The binder covered a patch of bacterial phosphoribosyl-AMP cyclohydrolase made up of an exposed β-strand, the end of a neighboring helix and the enzyme's N-terminal tail. The starting design was a 92-residue helical minibinder.

Target sequence: MTHDEIDLERLVKFNSDGLVPAIVQDSTNNEVLMMAWMNLESLRLTLSSGRTWFYSRSRQELWAKGDTSGAIQEVMSLLYDCDGDTLLIKVIQRGSGACHTGNYSCFYRDLIADSKMAS

Starting binder sequence: PTKKERKKIKEDREALRRMLRMLGQGYNKLVLYYRSLAIYNSLEKFMTKKERKEVEKLIEEMKESEDEEEIHKAFRKIANKLLKVIERALKQ

Predicted starting complex, target first:
């Protein structure tokens, strides 16, 4: 029953580095939690394990979200866009949150407000 | 089953129970299919030939369906069959 996994490669368009961006959204309140990059292996691990796995461009390695923080993201739905080059992963987030700074969502900094403070 | 296999089997048990409880919460077919396939593959060695055929047929029926109620019914059958295999395996 394993050969049907291969059809994912035909649907998802990875870029020239073998990566696809993935938007992670809270399935219960629709909050966008984070964006990260996936290669084919991290996508396969995400589906088989039921939790998000990503690829770190800076560390050049796979990583499972929540292994350090405990903020595991259980996959509820995995969607792709009309061009097939972006993923949307709807999750139930356990633990403290998606952001390494401790926030529930990584998107908490106000660019306009912060630009005033930086001056 | 080995100590490592027992740990994985217990994890699969909890995953199946959680998915059954949350089935109406927005699982799409792709997630249900690949999770079913992954758990089935890890349990296959503890299943009879008849059980393997039954679960494989249900996984295929779920894959081919476009109706959410049919997909959920198939998943419930898959999960319940796999949970029976798990309970049997853990008693050994």

The binder's first helix and the following loop lay against the target strand at E74–L78. Its second helix reached the target's L47–G50 and shared the tail, around M1–I6, with the third helix. All structures and binding effects described here were computed, and however reasonable they look, none was measured. Each variant was built on and compared with the baseline, meaning the leading design at that point.

## Variant 1

Q25D+Y34D+K63E was predicted to bind far more weakly than the starting design. In the binder's second helix, Y34 had hydrogen-bonded to the backbone of target D4 and rested against E5 and L47, while K63 in the third helix formed a salt bridge with D4. Loop residue Q25 only grazed target M76. No reliable complex emerged, plausibly because an aromatic ring was lost and acids were placed beside an acidic tail.

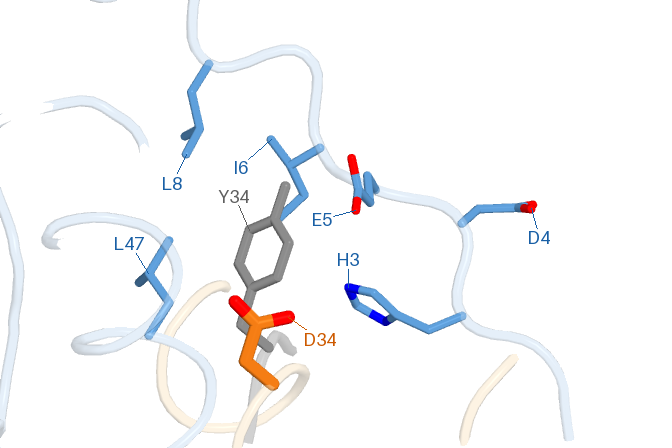
Y34D near target D4, E5 and L47, with the old side chain gray, the new one orange and target residues blue. In every panel, a dashed line is a polar contact in that particular model; some don't hold up in repeat predictions, and the text doesn't count them.

## Variant 2

G26Y+L37N+I59W underperformed badly in silico and could not be placed on the target with confidence. Binder G26 and L37 had made only glancing contacts, with target M76/S77 and M1 respectively, and I59 had no consistent partner. These contacts explain little, though glycine can adopt loop conformations that larger residues resist.

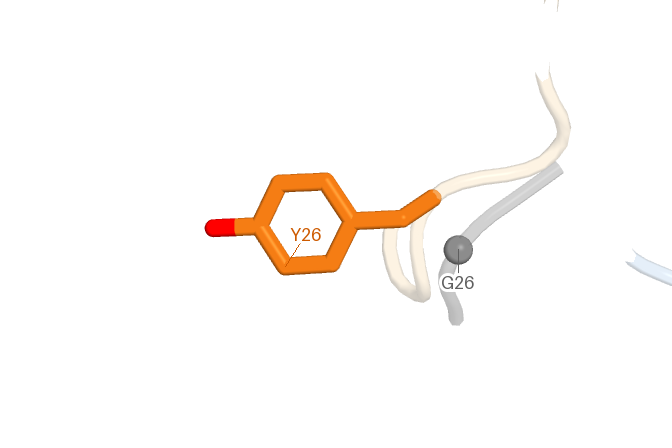
G26Y, with no target residue near enough to be drawn.

## Variant 3

Weaker binding was predicted for G26W+Y34M+E56L, whose binding mode was uncertain. The binder's loop glycine again became bulky, and methionine lacked the ring and hydroxyl of Y34, which had engaged target D4, E5 and L47. E56, in the third helix, had lain against target M1. Any of these mutations could have been responsible.

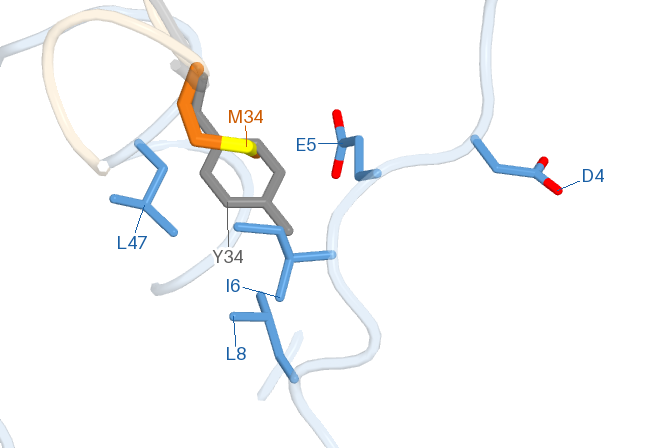
Y34M beside target D4, E5, I6 and L47.

## Variant 4

M22V+Y27M+N28S performed about as well as the baseline in silico. Binder V22 still met target M76 and I92, and M27 stayed against M76 while losing tyrosine's hydrogen bond to E74. S28 kept the backbone-to-backbone hydrogen bond with target M76 but dropped asparagine's bonds to S77 and the L78 backbone. The lost bonds seemed dispensable while the backbone pairing and nonpolar contacts survived. The baseline was unchanged.

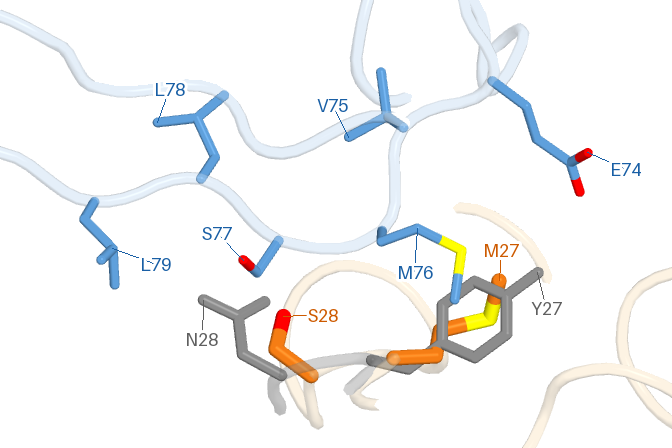
N28S and Y27M along target E74–L79.

## Variant 5

N28Y+V31A fell far below the baseline in silico, with no dependable placement. Binder N28 had hydrogen-bonded along the target strand, and V31, early in the second helix, had covered V75, M76 and S77. Tyrosine may have been too large to sit so close to the strand, while alanine would have filled less of the adjoining space.

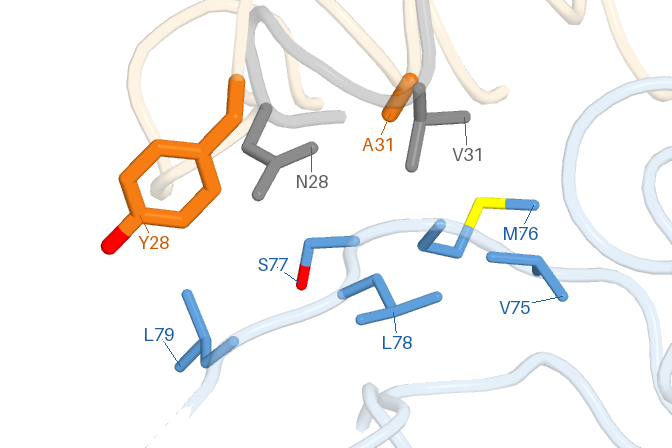
N28Y and V31A facing target V75–L79.

## Variant 6

For N28Y+Y40F+E56K, predicted binding was much weaker, and the complex was unresolved. Binder Y40 had only brushed target M1, which E56 contacted more fully. N28Y had now fared poorly with V31 intact, adding to the suspicion that a ring did not fit beside the strand, although the charge reversal at 56 could also have mattered.

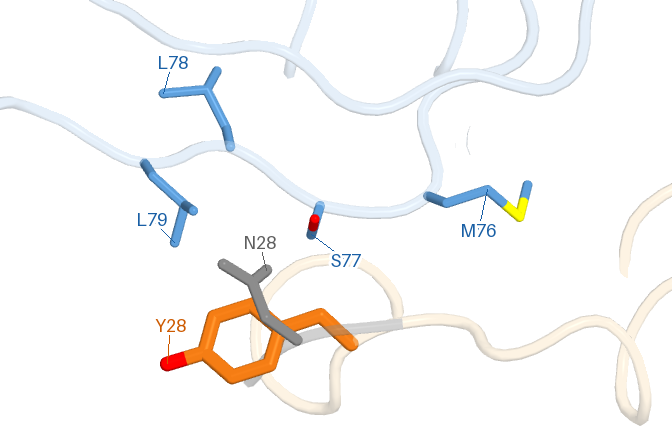
N28Y next to target M76–L79.

## Variant 7

Y40R+E60N left predicted binding essentially unchanged and was not kept. Binder R40 skimmed target M1 just as tyrosine had. In the third helix, N60 removed a negative charge near target D4 and gained no lasting contact. Relieving that possible repulsion brought no evident benefit in this combination.

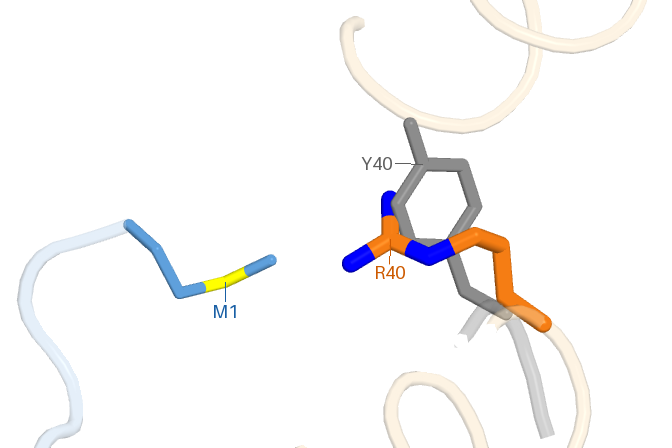
Y40R near target M1.

## Variant 8

Q25V+N28L+A38H underperformed by a wide margin in silico, leaving no trustworthy interface. Leucine is about the size of asparagine, but its side chain could not reproduce the polar contacts of binder N28 along the target strand. Histidine also added bulk where A38 had sat against target S48, and Q25 had been peripheral. Their separate effects remained unknown.

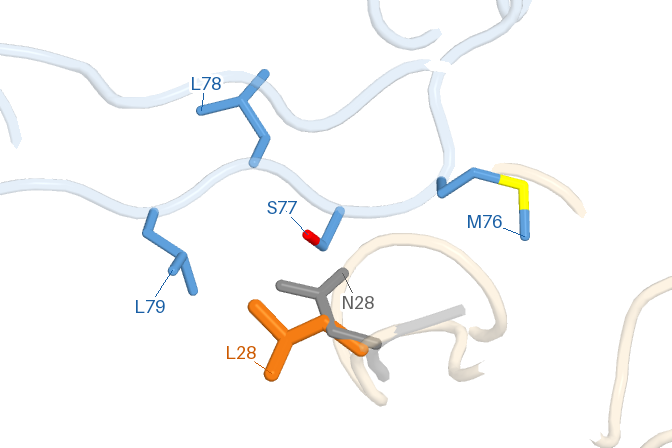
N28L alongside target M76–L79.

## Variant 9

R18K+G26L was predicted to bind much more weakly, and its position on the target was unclear. Binder R18, in the first helix, had formed a salt bridge with target E74 despite the nearby positive R94. Lysine retained the charge but lacked arginine's broad hydrogen-bonding group. The result also fitted the earlier trouble with bulky replacements for binder G26.

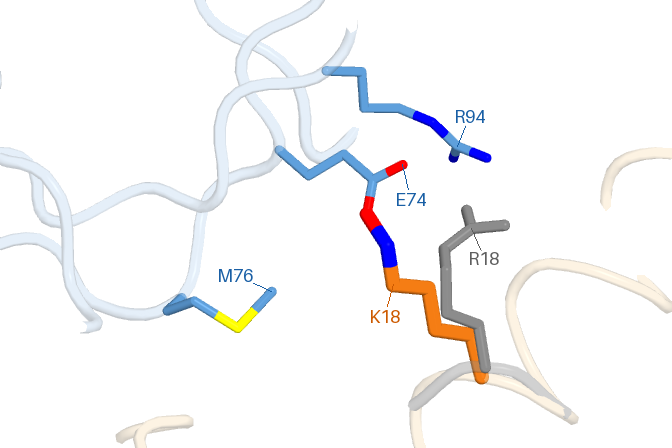
R18K near target E74, M76 and R94.

## Variant 10

A large drop in predicted binding followed N28Q+V31E, and no convincing complex formed. Glutamine kept the amide of binder N28 but held it farther out, perhaps beyond the spacing the strand allowed. Glutamate put a charge where V31 had covered target V75–S77, and burying an unpaired charge is usually costly.

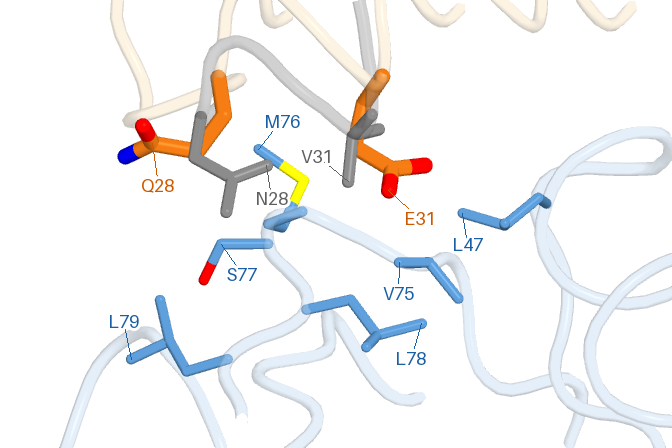
V31E and N28Q near target L47 and V75–L79.

## Variant 11

R35Q+A38R roughly matched the baseline in silico and was set aside. Binder R35 had hydrogen-bonded to the target S48 backbone and lain over S49 and G50; Q35 bonded to the L47 backbone instead. Position 38 shifted from target S48 to S49.

Elsewhere, binder Y34 and L37 gained contact with target H3, and Q25 with M76, while Y27 lost its bond to E74 and V31 left S77. The gains and losses may have balanced.

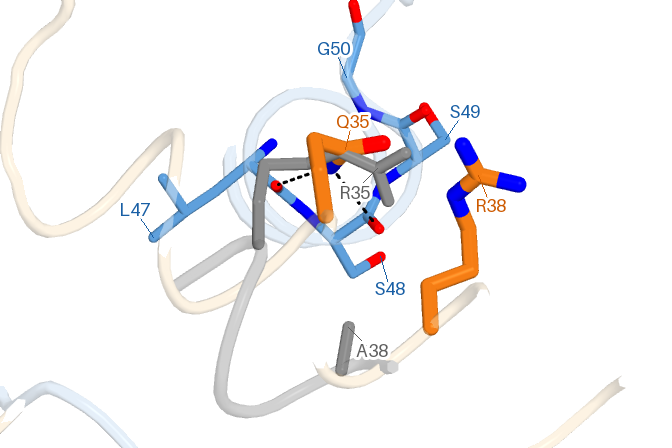
R35Q and A38R at target L47–G50.

## Variant 12

A38T+E60K+K63R outperformed the starting design by a large margin in silico and became the baseline. Binder T38 met target S48, as alanine had, with a slightly larger and more polar side chain. K60 replaced the acid near target D4 but found no regular partner. R63 gave up lysine's salt bridge with D4 and only brushed D4, E5 and I6.

The contacts did not account for so large a gain. A more positive surface near the acidic tail, or a closer fit at S48, might have helped, but no mutation was tested alone.

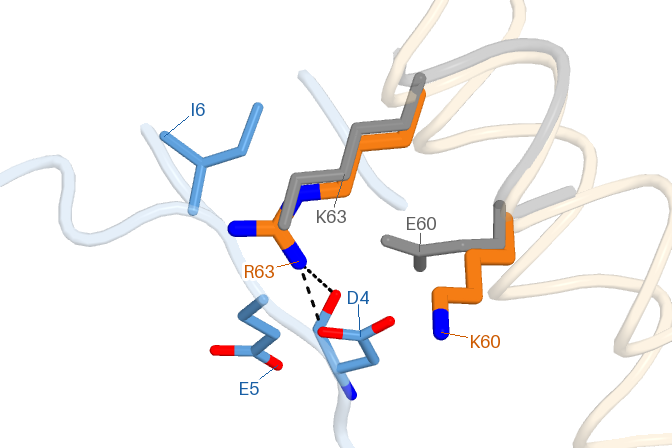
K63R and E60K near target D4, E5 and I6.

## Variant 13

With L37V+R63K, predicted binding stayed about level, so the baseline stood. Binder L37 had by now settled against target M1, whereas V37 met T2 and H3. The restored K63 formed a salt bridge with target E5. This suggested an adaptable tail, and that arginine at 63 was not essential to the preceding gain.

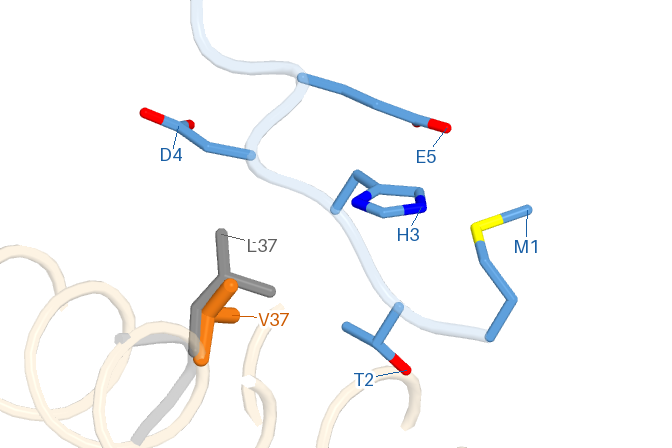
L37V beside target M1–E5.

## Variant 14

E14R+L30V was predicted to bind far more tightly, and both mutations were carried forward. Binder position 14, in the first helix, had no persistent target contact before or after. At the start of the second helix, V30 kept leucine's contact with target L47 but no longer reached L78. Binder Y33 gained contact with target D4, while M22 lost M76 and I92.

These changes offered no clear explanation. The smaller valine may have let the binder seat differently, or the charge reversal may have acted at a distance.

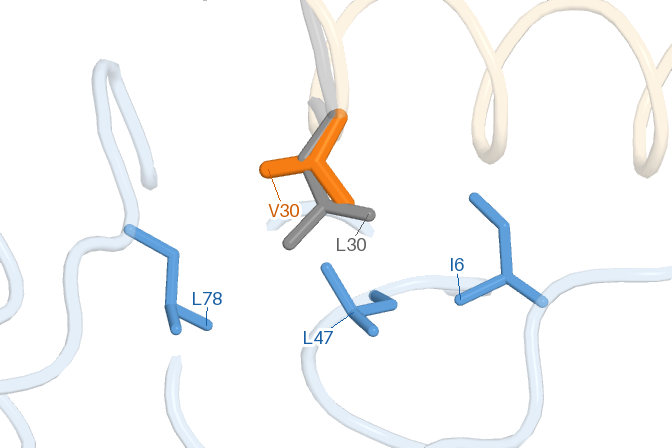
L30V near target I6, L47 and L78.

## Variant 15

R14W+G26N+N41L underperformed the new baseline in silico. Binder W14 grazed target R94, N26 added a faint contact with target S27, and L41 stayed at the fringe of M1. Although R63 gained contact with target D4, binder L37 and I59 both lost M1. That looser hold on the tail may have contributed, as may losing the charge at 14 or the flexibility at 26.

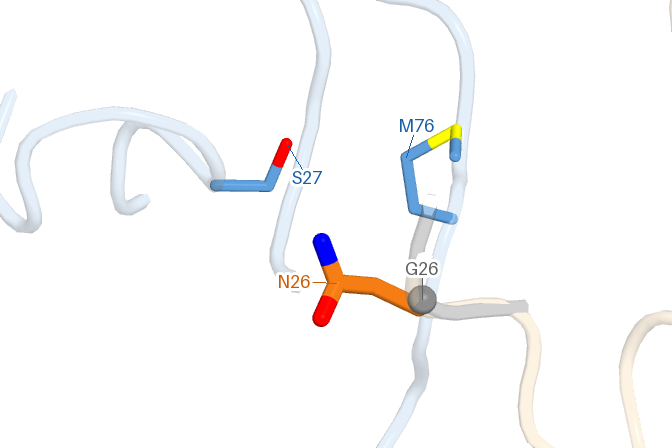
G26N near target S27 and M76.

## Variant 16

Far weaker binding was predicted for N28I+R35N, which yielded no credible arrangement. Isoleucine put a branched, nonpolar group where binder N28 had hydrogen-bonded to the target strand. Asparagine was probably too short to follow R35 across target S48–G50. Since glutamine had been tolerated at 35 in another combination, position 28 was the likelier cause, though this was not isolated.

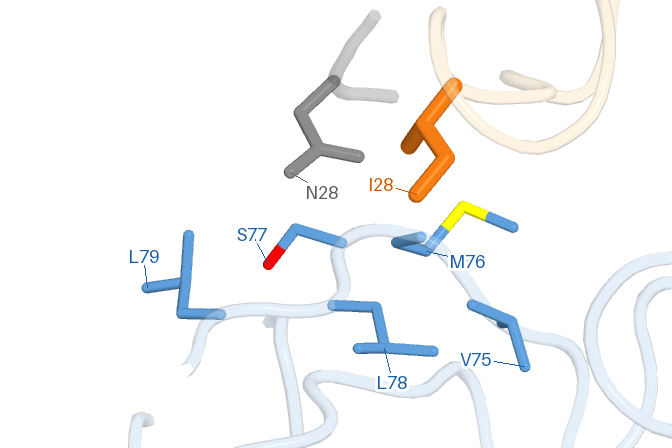
N28I against target V75–L79.

## Variant 17

Y33L+L37R+T38R was predicted to bind more weakly than the baseline. Binder L33 contacted target I6 in place of D4, R37 traded M1 for a salt bridge with D4, and R38 remained against S48. Binder Y40, E56 and I59 all lost contact with target M1. The new salt bridge apparently did not make up for the other changes, notably the release of that methionine.

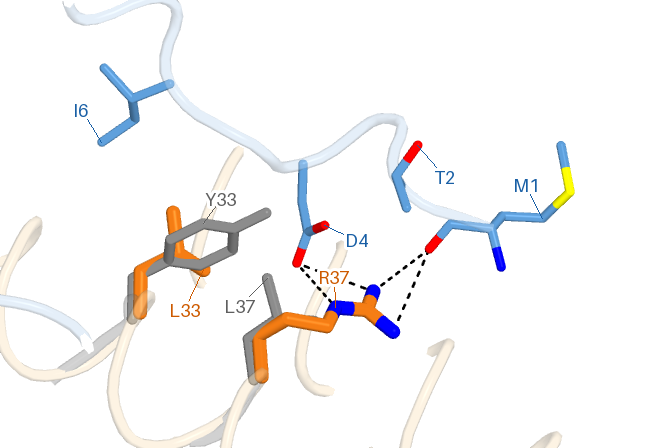
L37R and Y33L near target M1, T2, D4 and I6.

## Variant 18

Y27R+V31K+E56Y underperformed heavily in silico, and its docking was uncertain. Binder Y27 had engaged target E74 and M76, V31 had covered V75–S77, and E56 had hydrogen-bonded to the M1 backbone. Lysine, like the earlier glutamate, placed a charge at the compact, nonpolar position 31. That was a plausible problem, but all three mutations disturbed existing contacts.

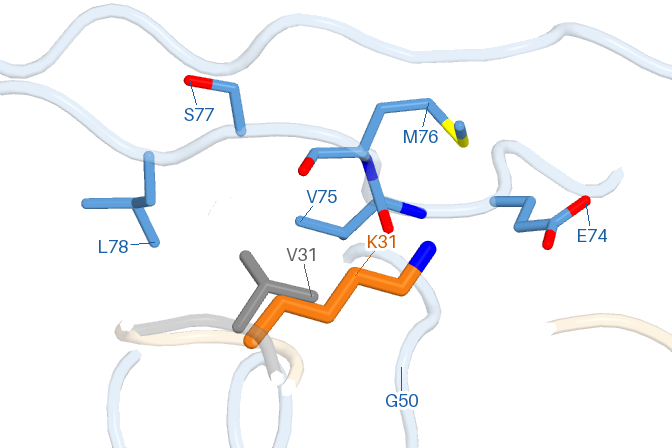
V31K near target G50 and E74–L78, with the variant laid onto the earlier design's pose.

## The final design

Variant 14 was the best overall, carrying E14R+L30V+A38T+E60K+K63R. It had a confidently modelled interface and was predicted to bind far more tightly than the starting design.

Final binder sequence: PTKKERKKIKEDRRALRRMLRMLGQGYNKVVLYYRSLTIYNSLEKFMTKKERKEVEKLIKEMRESEDEEEIHKAFRKIANKLLKVIERALKQ

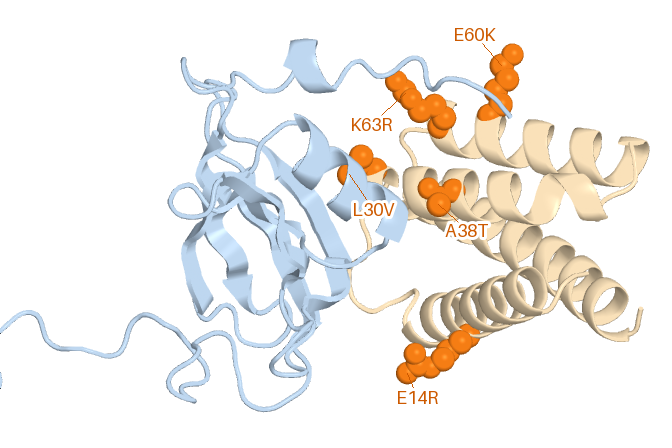
The final complex, with the target pale blue, the binder pale orange and side chains that differ from the start as orange spheres.

## What the target wants from a binder

Along the target strand, the predictions favored a small polar residue at binder position 28, asparagine or serine, with its backbone paired to target M76. They also favored valine at 31, glycine at 26 and a side chain at 27 able to cover M76, either tyrosine or methionine. Binder R18 supplied a salt bridge to target E74.

At the target helix, the preferred design set binder V30 and Y34 against L47, R35 along S48–G50 and T38 against S48. In the tail, binder L37, Y40, E56 and I59 surrounded target M1, while Y33 met D4, and Y34 and R63 met I6. Both gains included an acid-to-base swap on the binder, at 60 and then 14, although neither new residue held a steady target contact.

The predictions argued against bulk at binder position 26, larger or nonpolar residues at 28, shrinking or charging 31, replacing Y34 and giving up contact with the tail around target M1. Because every variant combined mutations, these are patterns across designs, and the effect of each single residue remains an inference.